The target was phosphoglycerate mutase from Acidocella.

Target sequence: MALPARPFWFLRHGETDLNAARLAQGAGIDAGLNATGRAQAERAGPLLAGQEITAIIASPLQRARQTAEIINEFLRLPLSIEPDLREVAFGSMEGEPLLPWFPDWLEGRATPDGAESFAALTRRVETVLTRILKTQQGPVLLVAHGGVFRAMRELMGLPKEGRTAHALPIFCDHTGEGWQATSPDLGI

Starting binder: MERREELREELEEFMEDFEEMLEDAAEKIENGDAVDPEKIIKIIRRYEKQFMKMLKEFEKELNR

Every structure and binding outcome here came from prediction, and none was measured.

The first variant, K28R/Y47H, changed a residue in each binder helix. Neither had a known partner, since the starting design could not be reliably placed on the target. The binder bearing these changes was predicted to stick better and became the incumbent. His47 hydrogen-bonded to the backbone of target Ala21 and rested against Leu23 and Pro97, while Arg28 grazed target Ala20 and Asn34. The histidine looked like an anchor, though the changes were not tested separately.

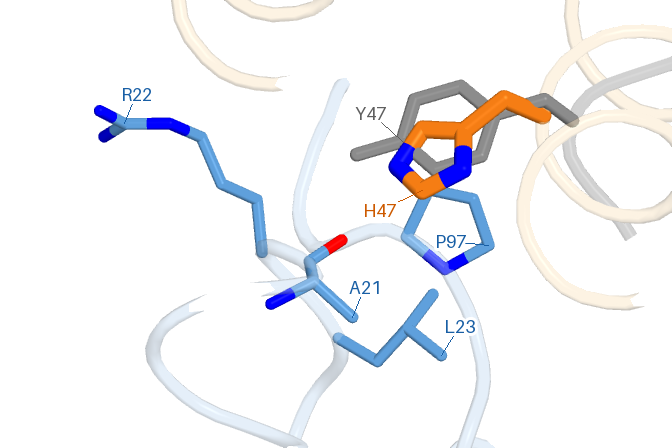
Y47H beside target Ala21, Arg22, Leu23 and Pro97, with the old side chain gray, the new one orange and the target's residues blue. In every panel, a dashed line is a polar contact in that particular model; the text counts only contacts that most of the models share.

M54W changed a second-helix methionine that lay against target Pro100. Computationally, this binder compared very unfavorably with the incumbent. It had no dependable placement, perhaps because a broad, rigid indole could not fit where flexible methionine had.

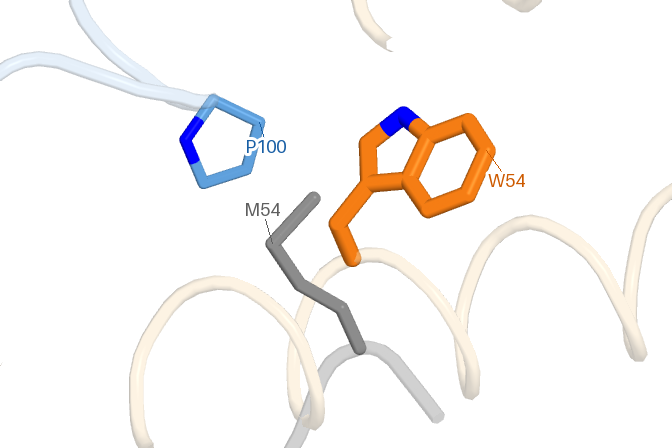
M54W with target Pro100.

Next came M21F/R46I. Binder Met21 had touched target Ala21 and Arg22, while Arg46 met target Leu23 and Glu96 and hydrogen-bonded to the Gly95 backbone. Placed in the incumbent, the pair shifted predicted binding favorably and was kept. Phe21 added target Ala20 to the methionine's contacts, and Ile46 settled against target Leu23 and Pro97. Better nonpolar packing may have outweighed the lost hydrogen bond, though either change could have been responsible.

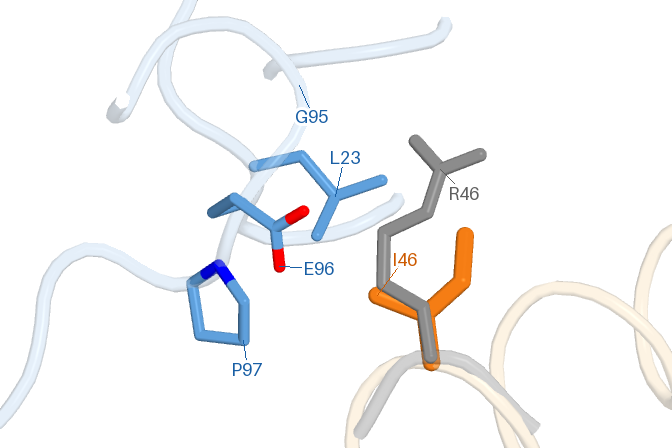
R46I with target Leu23, Gly95, Glu96 and Pro97.

I43A shortened a second-helix side chain in contact with target Ala21. The binder bearing it was predicted to stick far worse than the incumbent. No convincing complex emerged, suggesting that this particular design could not spare isoleucine's nonpolar bulk.

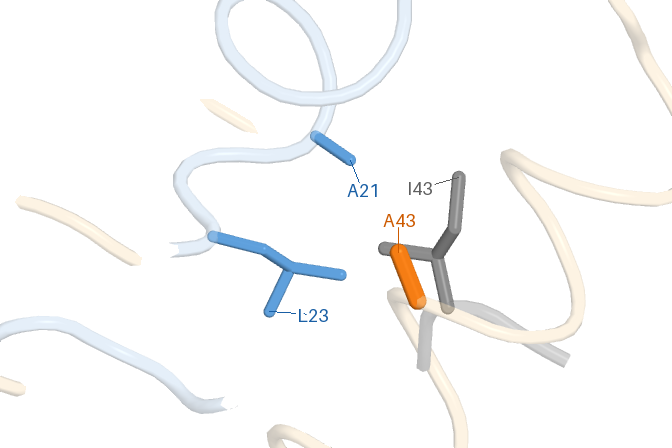
I43A laid onto the earlier pose, with target Ala21 and Leu23.

R28F replaced the first-helix arginine, which by now formed a salt bridge with target Glu15. In the computation, this binder fared much worse than the incumbent, and its position became uncertain. Phenylalanine offers a carboxylate no countercharge, so the missing bridge was a likely cause.

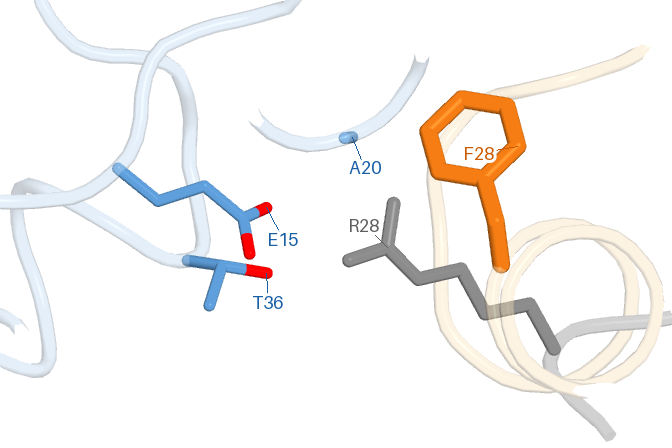
R28F laid onto the earlier pose, with target Glu15, Ala20 and Thr36.

Q50K changed a second-helix glutamine that leaned on target Pro97. It shifted predicted binding sharply downward, leaving no reliable pose. A full charge was probably costly to bury against this largely nonpolar loop.

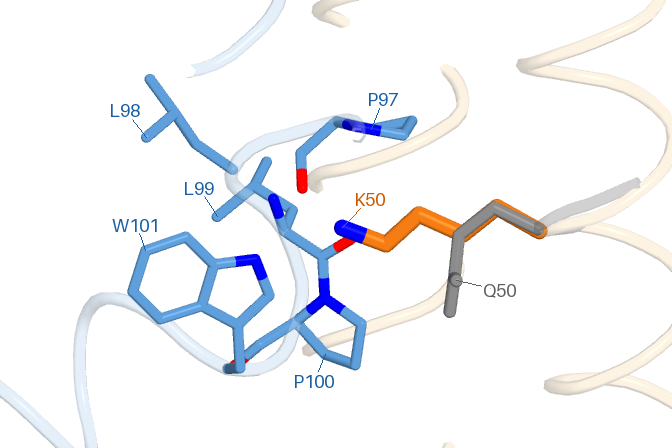
Q50K laid onto the earlier pose, with target Pro97 through Trp101.

In E10F/E20Q/I43M, binder Glu10 had touched target Pro100 near the like-charged Asp104, Glu20 had paired with target Arg22, and Ile43 had met target Ala21. The variant was expected to stick far worse than the incumbent and could not be placed with confidence. Neutralizing Glu20 removed a salt bridge, but any of these changes might have contributed.

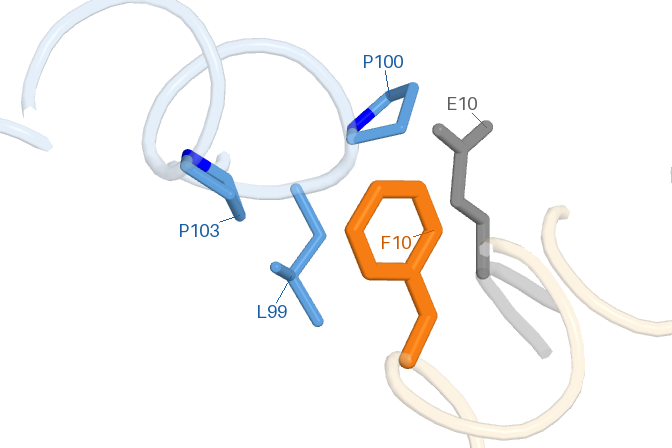
E10F with target Leu99, Pro100 and Pro103.

F21Y/I46W enlarged binder Phe21, which lay over target Ala20, Ala21 and Arg22, and Ile46, which sat against target Leu23 and Pro97. Computationally, it compared very poorly with the incumbent and found no settled position. The added hydroxyl, the bulky indole or both may have crowded snug contacts.

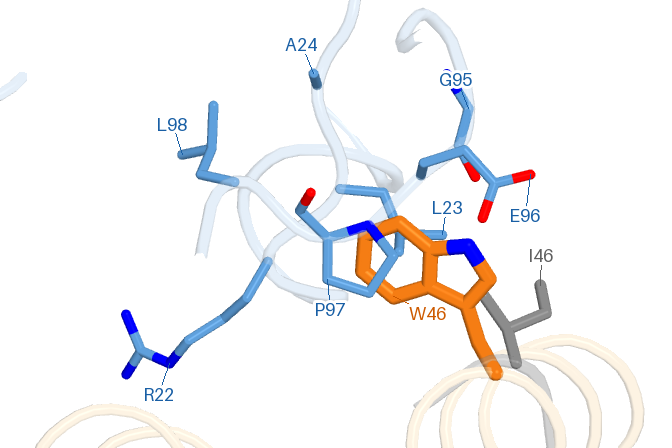
I46W laid onto the earlier pose, with target Arg22 through Ala24 and Gly95 through Leu98.

Q50M returned to the glutamine beside target Pro97. This change shifted predicted binding favorably, making a new incumbent. Met50 reached both Pro97 and Pro100 on the target, although binder Asp17 lost a salt bridge with target Arg163. Methionine is flexible like lysine but uncharged, which probably suited the proline rings.

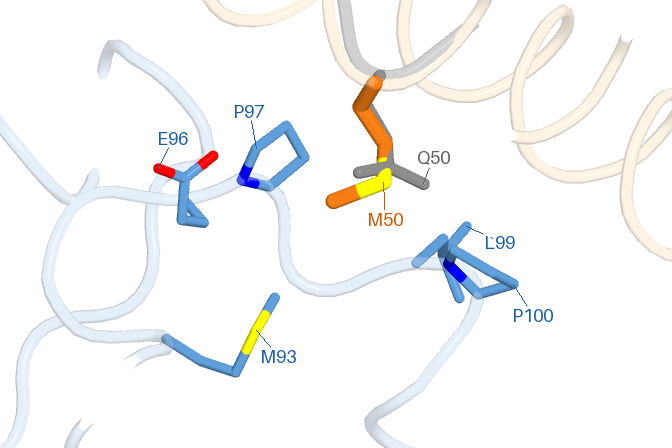
Q50M with target Met93, Glu96, Pro97, Leu99 and Pro100.

E13D/K39F altered two glancing contacts, first-helix Glu13 with target Leu99 and second-helix Lys39 with target Asp17. The binder bearing them was predicted to stick far worse than the incumbent. Asp13 still brushed Leu99, and Phe39 lay against the target aspartate. A ring is a poor partner for that charge, but the contacts hardly explained so large a drop.

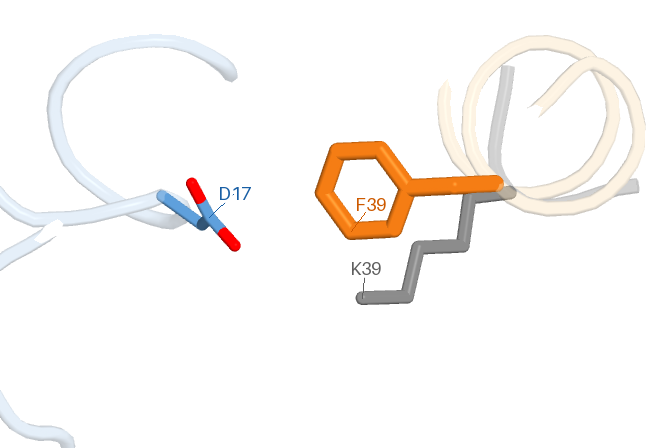
K39F with target Asp17.

F14H/M50R changed first-helix Phe14, which covered target Pro97 and Leu99, and Met50, which spanned target Pro97 and Pro100. Computed binding compared very unfavorably with the incumbent's, and no trustworthy pose remained. Both changes brought polar groups to the same nonpolar patch, a plausible cause, though their shares were unknown.

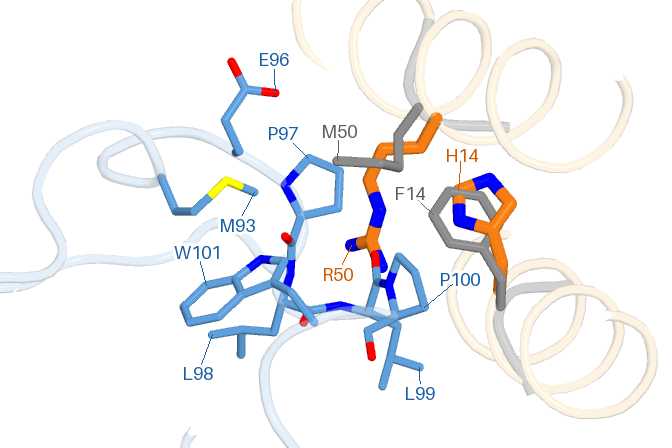
F14H/M50R laid onto the earlier pose, with target Met93 and Glu96 through Trp101.

K39F then appeared alone, again replacing the lysine that skimmed target Asp17. It shifted predicted binding unfavorably, though less than it had with E13D. Phe39 only grazed the aspartate, and the binder's own Asp17 gained packing against target Arg22. Losing a positive charge near an acid probably hurt. The comparison also suggested a separate cost for E13D, perhaps because aspartate favors helices less than glutamate does.

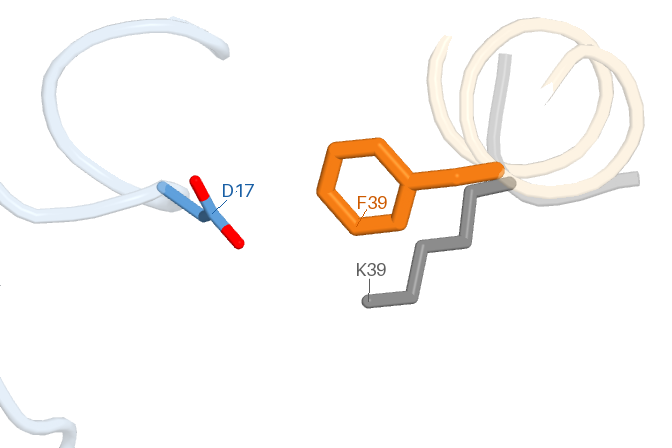
K39F with target Asp17.

D17F/E20S removed first-helix acids that both formed salt bridges with target Arg22; binder Asp17 also touched target Leu99. This binder was predicted to stick much worse than the incumbent and had no clear placement. Stripping Arg22 of these partners was the likely reason, though neither change was isolated.

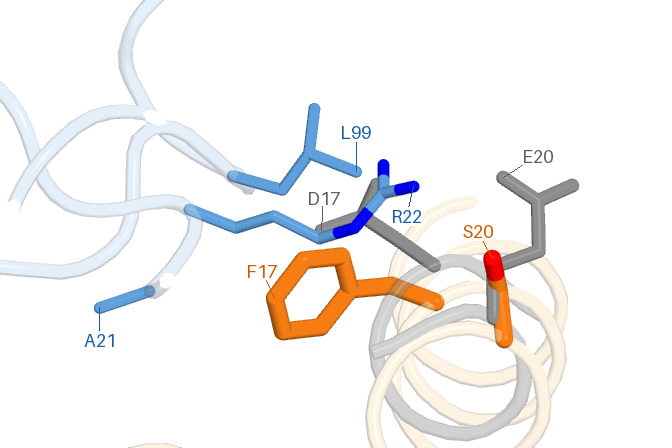
D17F/E20S laid onto the earlier pose, with target Ala21, Arg22 and Leu99.

Then came E10K/I43A/E48I. Binder Glu10 sat on target Pro100 near Asp104, Ile43 touched target Ala21, and Glu48, in the second helix, had no lasting partner on the target. Computationally, the variant bound favorably compared with the incumbent and replaced it. Lys10 kept the Pro100 contact and formed a salt bridge with Asp104, Ala43 still met Ala21, and Ile48 stayed off the interface. Binder Asp17 also regained its bridge to target Arg163. Turning repulsion into attraction was an appealing explanation, but an untested one. Notice that I43A, so damaging earlier, was tolerated in this company.

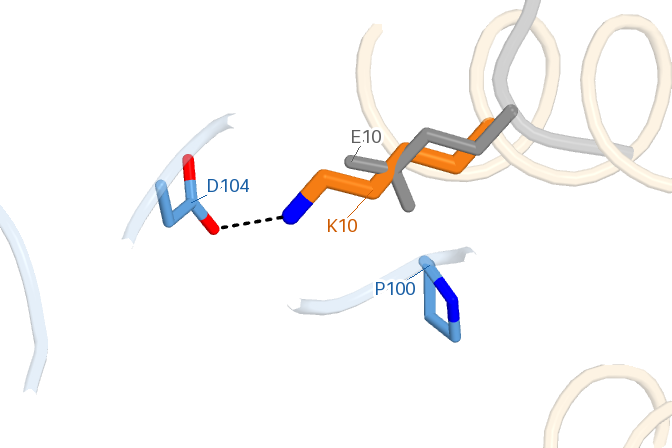
E10K with target Pro100 and Asp104.

V35E changed a residue in the binder's loop with no persistent target contact. It left predicted binding about where it was, and the incumbent stayed. Glu35 found no steady partner either, which probably explained the indifference, although the bridge from binder Asp17 to target Arg163 disappeared.

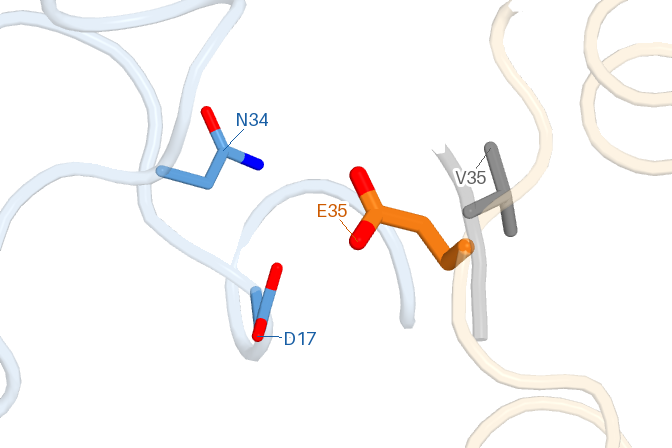
V35E with target Asp17 and Asn34.

K10N/R28Y/M50Y replaced Lys10, which met target Pro100 and Asp104; Arg28, which paired with target Glu15; and Met50, which lay on target Pro97 and Pro100. The binder bearing them was predicted to stick far worse than the incumbent. Its pose shifted, leaving Asn10 and Tyr28 without steady partners and Tyr50 on target Leu99. Binder Phe14 and Asp17 lost Leu99, and Lys39 lost a salt bridge with target Asp17. Binder Asp17 gained a backbone hydrogen bond with target Arg22, while binder Asp24 came against target Ala20 and near the like-charged Glu15. The combined loss of charge pairs and packing probably outweighed the new contacts.

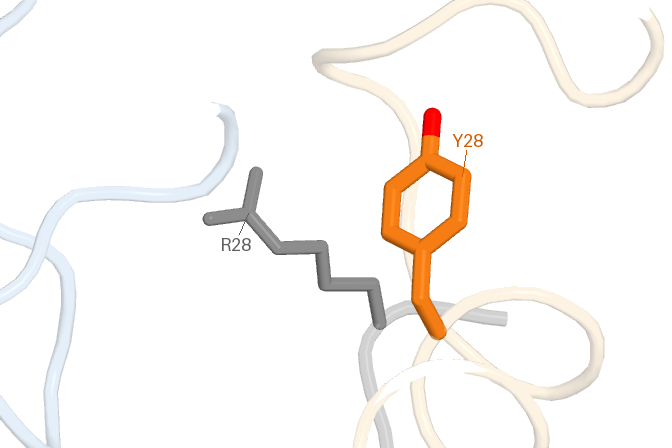
R28Y, with the old binder laid onto the new pose and no target residue close enough to draw.

The best design overall therefore carried E10K/M21F/K28R/I43A/R46I/H47/E48I/Q50M, where His47 came from Y47H. It had a confidently modelled interface and was predicted to bind far better than the start.

Final binder: MERREELREKLEEFMEDFEEFLEDAAERIENGDAVDPEKIIKAIRIHIKMFMKMLKEFEKELNR

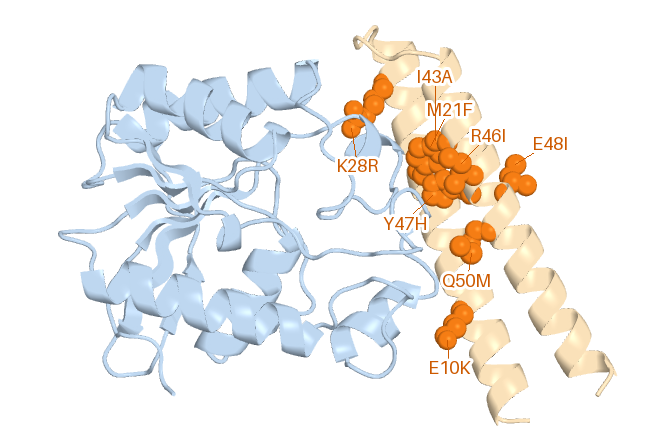
The final complex, with the target pale blue, the binder pale orange and side chains that differ from the start as orange spheres.

What did this target want? The predictions favored nonpolar side chains over its Leu23, Pro97, Leu99 and Pro100, supplied by binder Phe14, Ile46, Met50 and Met54. Binder Phe21 and Ala43 covered target Ala21, and His47 hydrogen-bonded to its backbone.

Around that core, the predictions favored complementary charges: acids at binder positions 17, 20 and 24 for target Arg22, and basic residues at 10, 28 and 39 for target Asp104, Glu15 and Asp17, respectively. The bridge to target Arg163 came and went without consistently tracking the outcome.

They argued against tryptophan at binder position 54, positive charge at 50, and aromatic rings in place of the charges at 28 and 39. Removing the acids facing target Arg22, making binder position 14 polar, or enlarging 21 and 46 further also looked risky, though those changes were only seen in combination.